User: The target is a DUF2750 domain-containing protein from Bacteroidales.

Target sequence: MKLTDKEIESVIRLDPGKRFEYAIKRIADNESLYSAKFPKGDYAIIPCNNTYLFPIWSACQYCERCIDVSTMQCVEISLDQFVDEIIDLISSNGWELAVFPLSNGDYGKITTLSEFCESLKSALEDYQ

Starting minibinder: VLFASLSGGRVVLAKHDDGETEFLVEAEPRDEELAERFIAFMVEVSTAEEAEEAAAEFVREVDPDAEVELERLR

Predicted starting complex, target first:
Amino acid sequence: MKLTDKEIESVIRLDPGKRFEYAIKRIADNESLYSAKFPKGDYAIIPCNNTYLFPIWSACQYCERCIDVSTMQCVEISLDQFVDEIIDLISSNGWELAVFPLSNGDYGKITTLSEFCESLKSALEDYQ
Amino acid sequence: VLFASLSGGRVVLAKHDDGETEFLVEAEPRDEELAERFIAFMVEVSTAEEAEEAAAEFVREVDPDAEVELERLR
Repeated sequence: MKLTDKEIESVIRLDPGKRFEYAIKRIADNESLYSAKFPKGDYAIIPCNNTYLFPIWSACQYCERCIDVSTMQCVEISLDQFVDEIIDLISSNGWELAVFPLSNGDYGKITTLSEFCESLKSALEDYQ
Repeated sequence: VLFASLSGGRVVLAKHDDGETEFLVEAEPRDEELAERFIAFMVEVSTAEEAEEAAAEFVREVDPDAEVELERLR
């Protein structure tokens, strides 16, 4: 389903904690999340404080407003793929997550993988 | 925002400003440890000119065998 410009504008103006809560609910509802890749297929990460952050958005429309689509591509990651592949990628590298970063340098909520997964699990249980 | 990829010692960096890429760097330092050090050299730069200087310093002072290509896009 395509987001309206009005919804996009209102969500982007939320503070990082509110964007995180919004993103978690949308990811749980859609059972998918989004990140970015370079053309050769590597996931994009953000160097920060001697670690790296794996960026996550709840929809491509948000991702594409943060990245330059001429040089990187928004990619959909189903929750099955997240559990099967992406958790191991993040944990084996010791990365953290940037949930809903913006193009202005606001990295959104920076969380551990454990915190993100617990929040997502809680949100998924609300749909039972 | 500075986006990076690090795979087997190969590094790609893209500096995005207002949703457009200011510069793109591709580097192949000698090994993965040096690749992470290259990224650390590059996180402090703001402009393509600073990025060129930082990359040149890395090659001169740290890893003379590193291959580095930088493209200015803005």

Expert: All structures and binding outcomes here are predictions from modeled interfaces, not measurements.

User: What does Val12Ala/Glu36Asp do to the binder?

Expert: It is predicted to bind far worse, with no reliable pose. Binder Val12, on strand 2, rests against target Phe38, while Glu36 only grazes the target. Alanine may cover that ring too poorly, though neither substitution is tested alone.

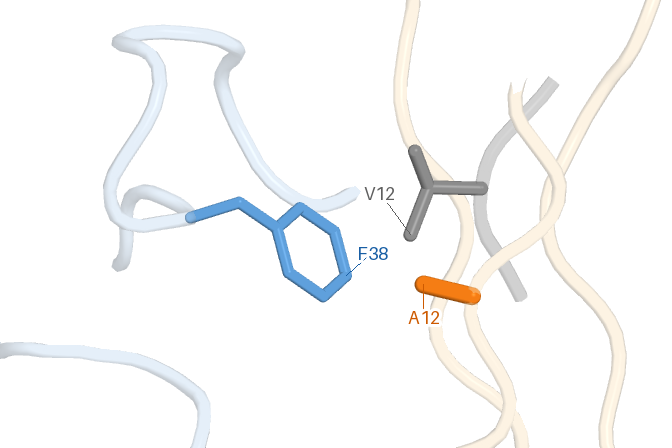
Val12Ala near target Phe38, with the old side chain gray, the new one orange and target residues blue. Only one of the repeated predictions is pictured each time, with dashes for its possible hydrogen bonds; a bond that most other predictions lack is treated as absent in the text.

User: And Glu36Tyr/Ile39Leu, in the binder's first helix?

Expert: Computed binding goes down. Tyr36 gains packing against target Tyr52 and a hydrogen bond to Asn93, but Leu39 loses isoleucine's contact with target Pro47, and binder Phe3 leaves target Ala44. The lost hydrophobic packing may outweigh the gains.

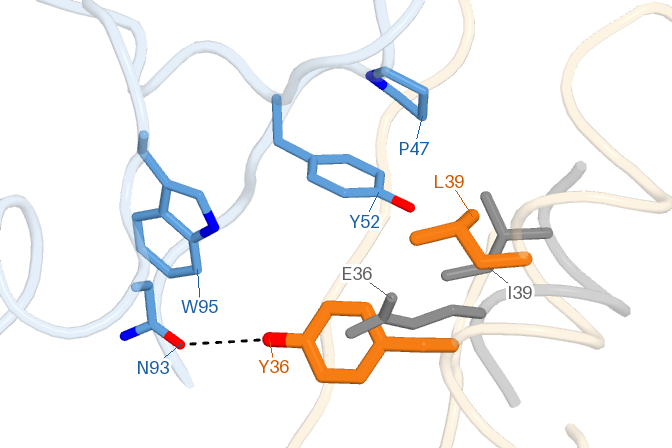
Ile39Leu and Glu36Tyr with target Pro47, Tyr52, Asn93 and Trp95.

User: What about Ala4Lys/Leu6Gln/Gly19Ala/Leu73Met?

Expert: This is predicted to be very damaging, leaving no dependable pose. Binder Ala4, on strand 1, pairs its backbone with target Ile45 and packs against Pro47, where a long, charged lysine may not fit. The other three originally make only glancing contact.

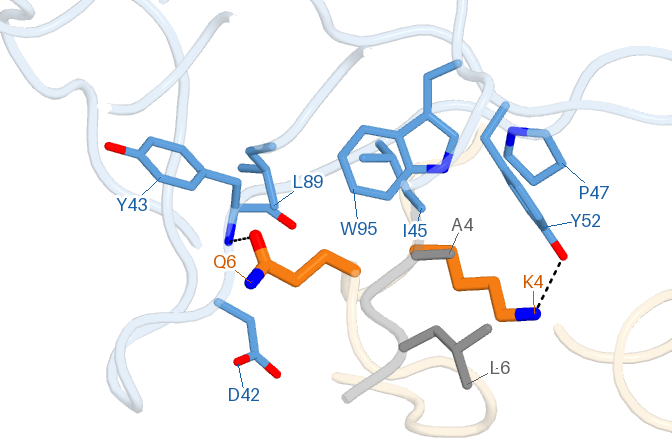
Ala4Lys and Leu6Gln near target Ile45, Pro47 and Tyr52.

User: How does Leu2Trp/Gly19Tyr/Glu20Lys/Thr21Arg fare?

Expert: Computed binding falls sharply, and the placement becomes uncertain. Binder Thr21, on strand 3, hydrogen-bonds to target Asp68 and Thr71. Arginine there and tyrosine at loop position 19 might crowd this patch.

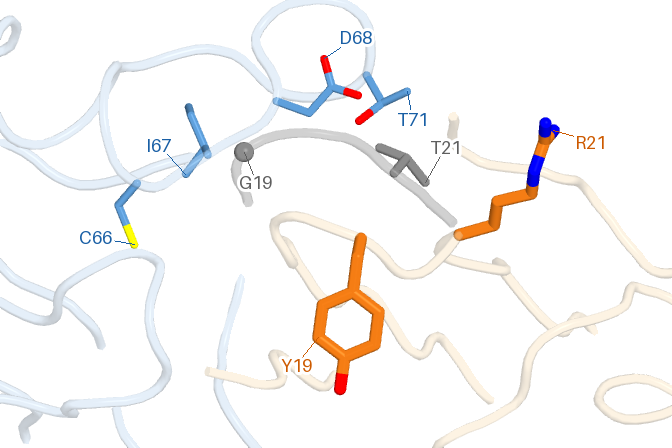
Thr21Arg and Gly19Tyr with target Cys66, Ile67, Asp68 and Thr71.

User: Ser5Tyr/Val12Leu/His16Met/Asp18His?

Expert: The variant is expected to reduce affinity greatly and has no convincing pose. Methionine cannot reproduce binder His16's hydrogen bonds to target Asp68 and Thr71, and tyrosine may overfill Ser5's place beside target Phe38 and Asp42.

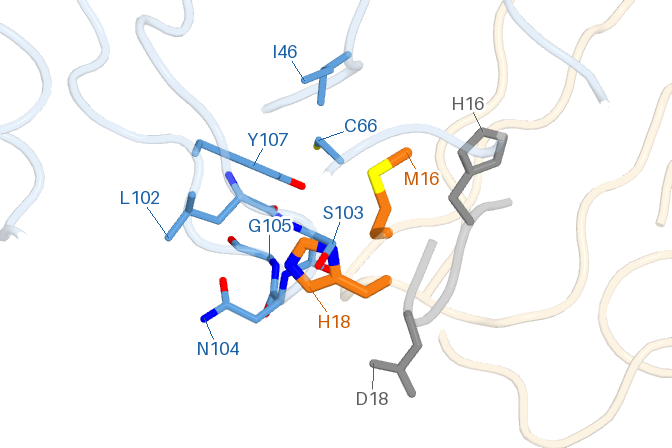
His16Met and Asp18His near target Cys66, Ser103 and Asn104.

User: What happens with Leu2Val/Glu26Tyr?

Expert: It is predicted to bind much worse, without a trustworthy pose. Binder Leu2 only skims target Ile45 to Pro47, and Glu26 skims Lys40, so the contacts do not explain the loss.

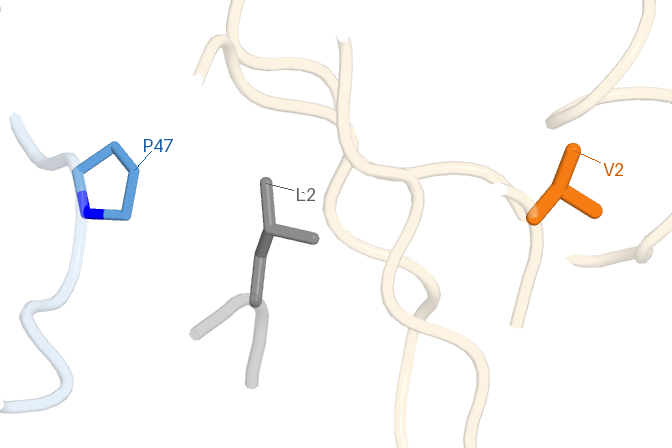
Leu2Val beside target Pro47.

User: And Leu2Phe/Leu73Met?

Expert: This pair is predicted to be tolerated, with binding about unchanged. Binder Phe2 packs against target Pro47 and Asp18 gains a hydrogen bond to Ser103, while Met73 stays peripheral. However, binder Val1 trades target Ile46 for Gly105, and His16 loses its bond to the Asp68 backbone. These shifts seem to cancel, and the starting design remains the running best.

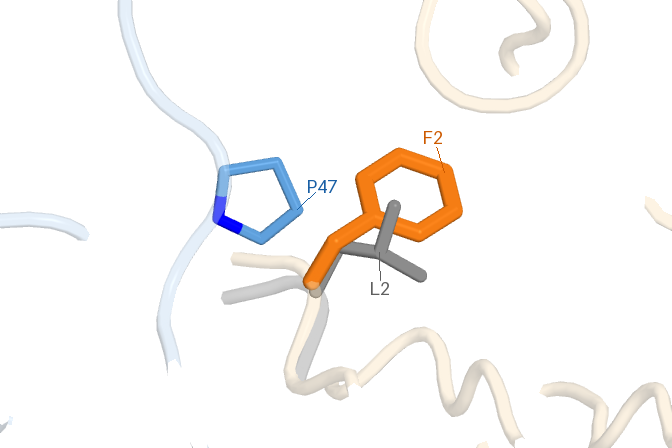
Leu2Phe beside target Pro47.

User: What of Leu2Ile/Ser5Gly/Arg10Gln/Ile39Phe?

Expert: Computed binding drops steeply, and no clear pose emerges. Glutamine removes binder Arg10's salt bridge with target Asp42, glycine may loosen strand 1, and phenylalanine may be too bulky for Ile39's seat on target Pro47 and Tyr52.

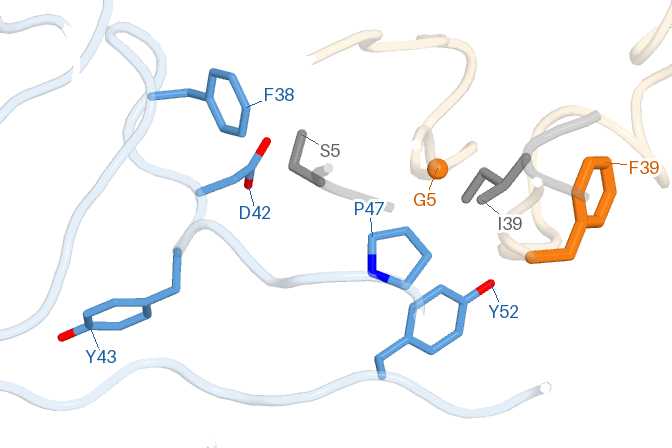
Ile39Phe and Ser5Gly with target Phe38, Asp42, Pro47 and Tyr52.

User: Phe3Val/Ala4Glu/Ser5Leu/Arg10Tyr?

Expert: These are predicted to be severely damaging, with no credible placement. Binder Phe3 spans a hydrophobic patch of target Ala44, Ile46, Ile67 and Met72, which valine probably cannot fill. The salt bridging arginine also goes, so the cause is uncertain.

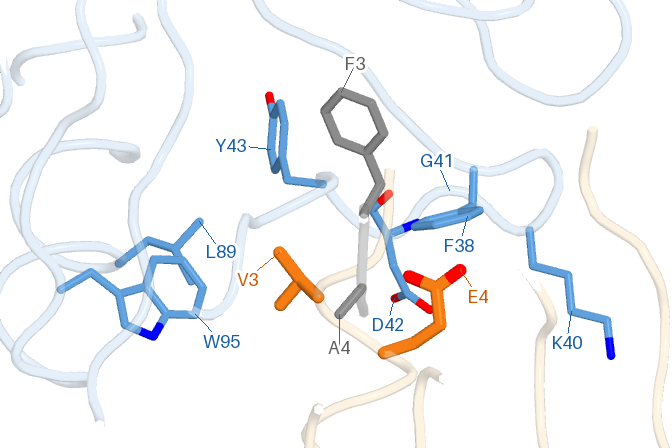
Phe3Val and Ala4Glu near target Phe38, Asp42 and Tyr43.

User: How about Val1Phe/Val12Tyr?

Expert: This variant is predicted to bind better and becomes the running best. Binder Phe1 keeps valine's contacts with target Ile46 and Tyr107 and adds Cys66, Pro101, Gly105 and Asp106. Tyr12 extends from target Phe38 to Lys40 and Gly41. Both rings plausibly help by covering more surface. Binder Asp18 also bonds to target Ser103, and Arg10 no longer sits close to the like-charged Lys40.

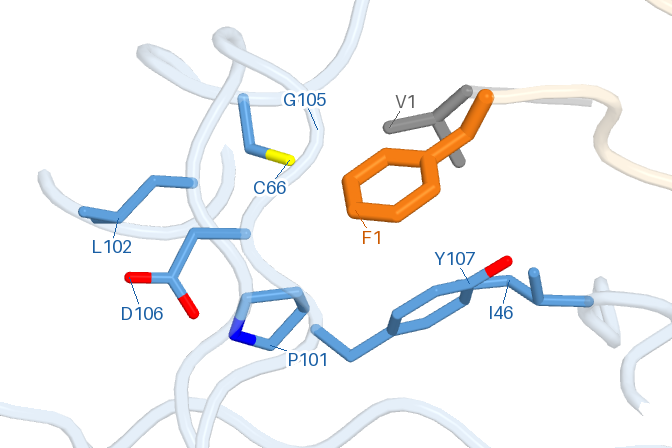
Val1Phe among target Ile46, Cys66, Pro101 and Tyr107.

User: From there, Phe1Leu/Ser5Val/Asp18His/Gly19His?

Expert: Computed binding goes far down, with no reliable pose. The binder gives up Phe1's broad ring, along with the side chains of Ser5, which hydrogen-bonds to the target's Asp42 backbone, and Asp18, which bonds to Ser103. Any of these could matter.

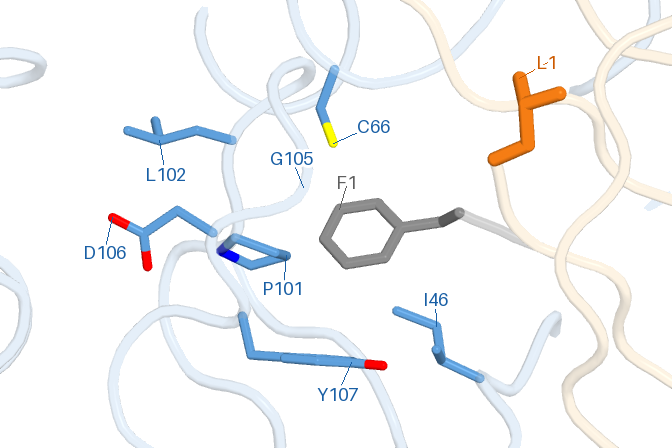
Phe1Leu near target Ile46, Cys66 and Tyr107.

User: And Phe1Ile/Tyr12Ala/Ile39Arg/Val43Met?

Expert: A large loss of affinity is expected, and the pose is unresolved. Alanine strips the binder's Tyr12 ring from target Phe38, while Arg39 brings charge to a hydrophobic contact with target Pro47 and Tyr52. Both are plausible causes.

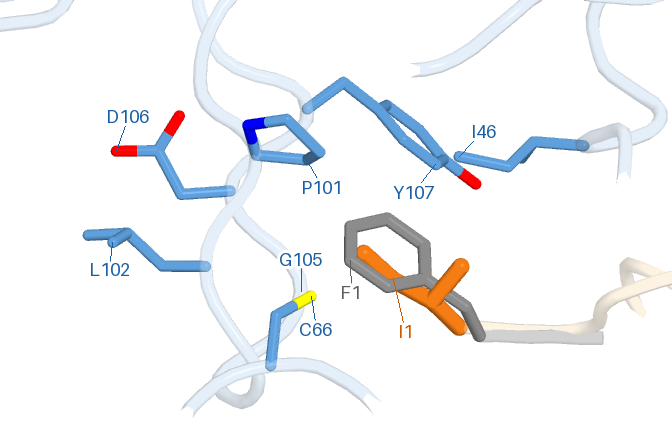
Phe1Ile near target Ile46, Pro101 and Tyr107.

User: What does Ser7Arg/Gly19Tyr/Glu36Val/Ile39Met do?

Expert: It is predicted to bind far worse, with no settled pose. Binder Ser7's hydrogen bond to target Asp42 may be lost, and flexible methionine may fit target Pro47 and Tyr52 less snugly than isoleucine.

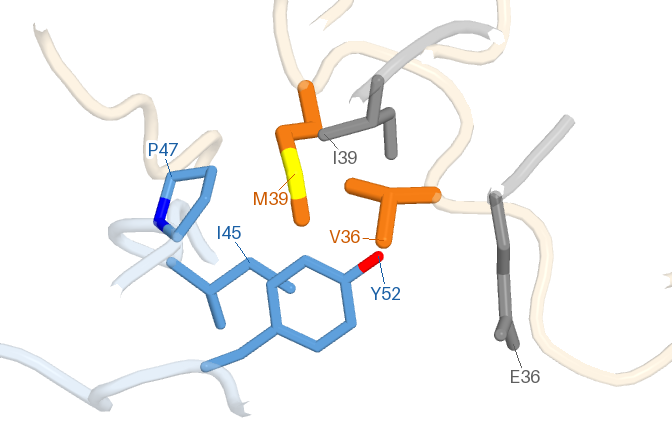
Ile39Met and Glu36Val with target Ile45, Pro47 and Tyr52.

User: Ala14Asp/His16Gln/Glu36Ala/Leu73Lys?

Expert: This set is expected to enhance affinity and is the new running best. Binder Asp14 keeps target Phe38, reaches Met72 and hydrogen-bonds to Thr71. Gln16 gives up Met72 but retains Ile67 and the bond to the Asp68 backbone. Ala36 and Lys73 hardly engage. Target Lys40 also gains a salt bridge from binder Glu26 and a hydrogen bond from Tyr12, so added polar pairing may explain the improvement.

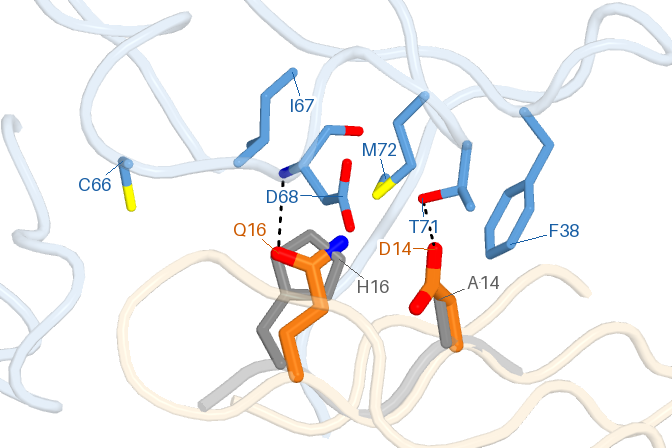
His16Gln and Ala14Asp with target Phe38, Asp68, Thr71 and Met72.

User: What about Phe1Val/Thr21Ala/Phe23Tyr/Val43Met?

Expert: Together they are predicted to be advantageous, and this variant becomes the running best. Binder Met43, in helix 1, reaches target Cys48 as well as Pro47. Ala21 loses threonine's side-chain hydrogen bonds but keeps its backbone bond to target Asp68 and packs against it. Tyr23 has no steady contact. Since Val1 retreats to target Ile46 and Tyr107, and Tyr12 leaves Lys40, the contacts only partly explain the gain. A ring at position 1 appears dispensable.

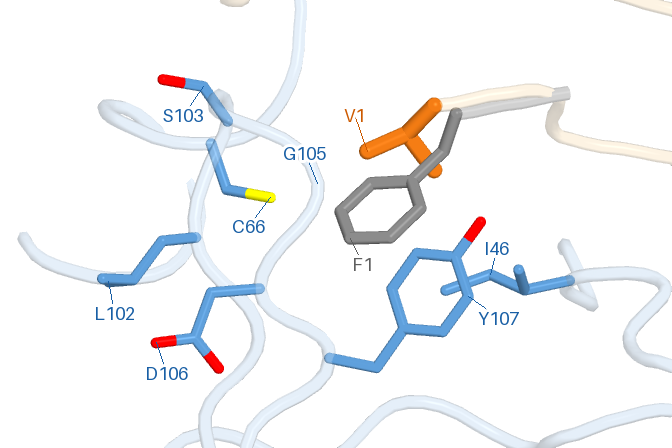
Phe1Val near target Ile46, Cys66 and Tyr107.

User: And Phe3Met/Ala4His/Ser5Lys/Gln16Tyr?

Expert: Computed binding plunges, leaving no dependable pose. Binder strand 1 loses the ring covering target Ile46, Ile67 and Met72, and larger residues at 4 and 5 may obstruct its backbone pairing with target Ile45.

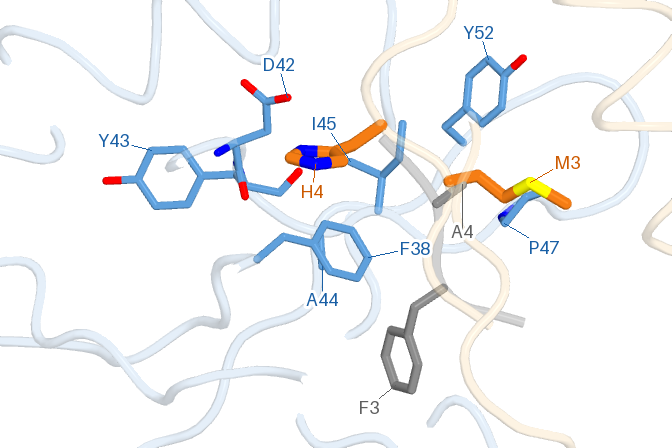
Phe3Met and Ala4His near target Phe38, Ala44, Ile45 and Pro47.

User: How does Gln16Tyr/Asp18Asn/Gly19Gln/Lys73Leu compare?

Expert: It is predicted to bind worse. Binder Tyr16 adds target Cys66 and Asn18 pairs backbones with Ser103, while Gln19 and Leu73 contribute little contact. But both Tyr16 and Ala21 lack the earlier hydrogen bonds to target Asp68, and binder Asp14 leaves Phe38 and lies near Asp68's like charge. A poorer fit around that aspartate may be responsible.

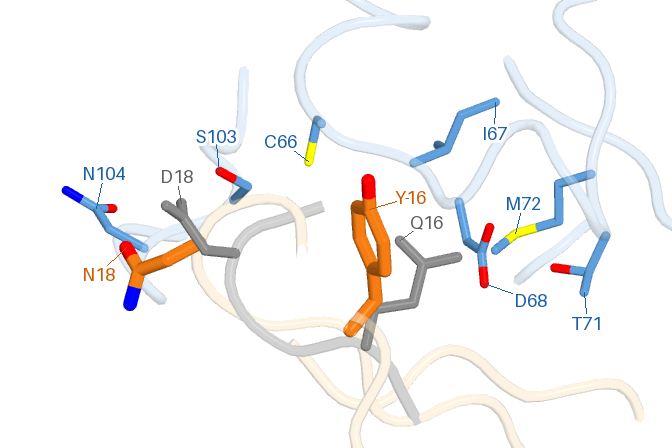
Gln16Tyr and Asp18Asn with target Cys66, Asp68, Ser103 and Asn104.

User: Val1Leu/Asp14Gln/Glu26Gln/Ala36Tyr?

Expert: Affinity is expected to fall substantially. The binder shifts, and none of the four new residues holds a steady contact. Val1's packing on target Ile46 and Tyr107, Asp14's bond to Thr71 and Glu26's salt bridge to Lys40 all disappear, suggesting that some of them help set the pose.

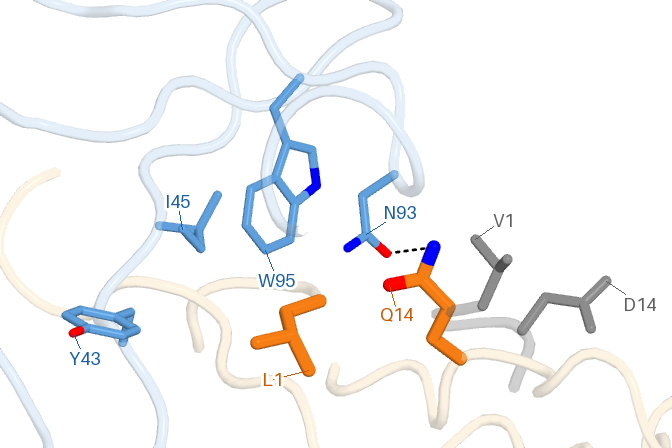
Val1Leu and Asp14Gln, shown with target Tyr43, Ile45, Asn93 and Trp95.

User: What happens with Asp18Gly/Glu20Arg?

Expert: Computed binding goes down markedly. Binder Arg20 forms a salt bridge with target Asp68, but Gly18 loses the bond to Ser103. Binder Gln16 also leaves target Ile67, Ala21 stops packing on Asp68, and the Glu26 bridge to Lys40 breaks. One new charge pair apparently cannot offset those losses.

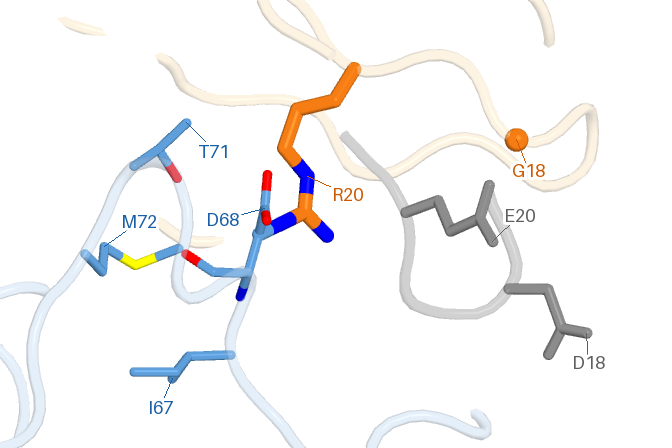
Glu20Arg and Asp18Gly near target Ile67, Asp68, Thr71 and Met72.

User: Which design is best overall?

Expert: The one reached with Phe1Val/Thr21Ala/Phe23Tyr/Val43Met, which has a confidently modeled interface and is predicted to bind far better than the start. Its net substitutions are Val12Tyr/Ala14Asp/His16Gln/Thr21Ala/Phe23Tyr/Glu36Ala/Val43Met/Leu73Lys.

Final sequence: VLFASLSGGRVYLDKQDDGEAEYLVEAEPRDEELAARFIAFMMEVSTAEEAEEAAAEFVREVDPDAEVELERKR

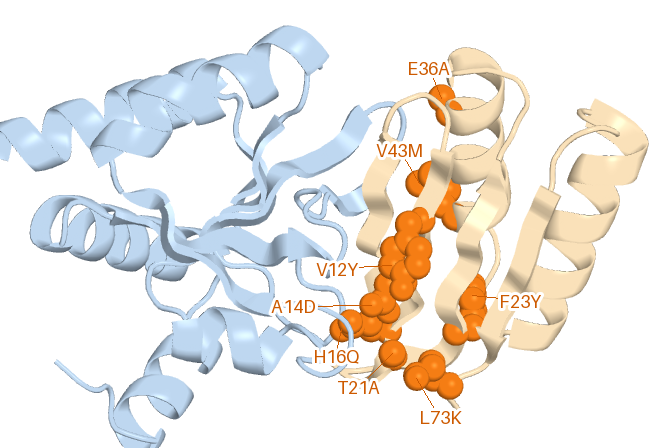
The final complex, with the target pale blue, the binder pale orange and side chains that differ from the start as orange spheres.

User: What does this target want from a binder?

Expert: The predictions favor a first strand that pairs with target Ile45, carrying a hydrophobic residue at binder position 1, an aromatic Phe3 on the Ile46, Ile67 and Met72 patch, and small residues at 4 and 5. They also favor binder Tyr12 on target Phe38, and hydrophobic Ile39 and Met43 over Pro47.

Around that core, the favored polar pairs are binder Asp14 with target Thr71, Gln16 and the Ala21 backbone with Asp68, Asp18 with Ser103, and Glu26 with Lys40.

The predictions argue against shrinking binder positions 3 or 12, enlarging 4, 5 or 19, and replacing Asp18 or Ile39. Because substitutions always come in groups here, these preferences are inferences about each position.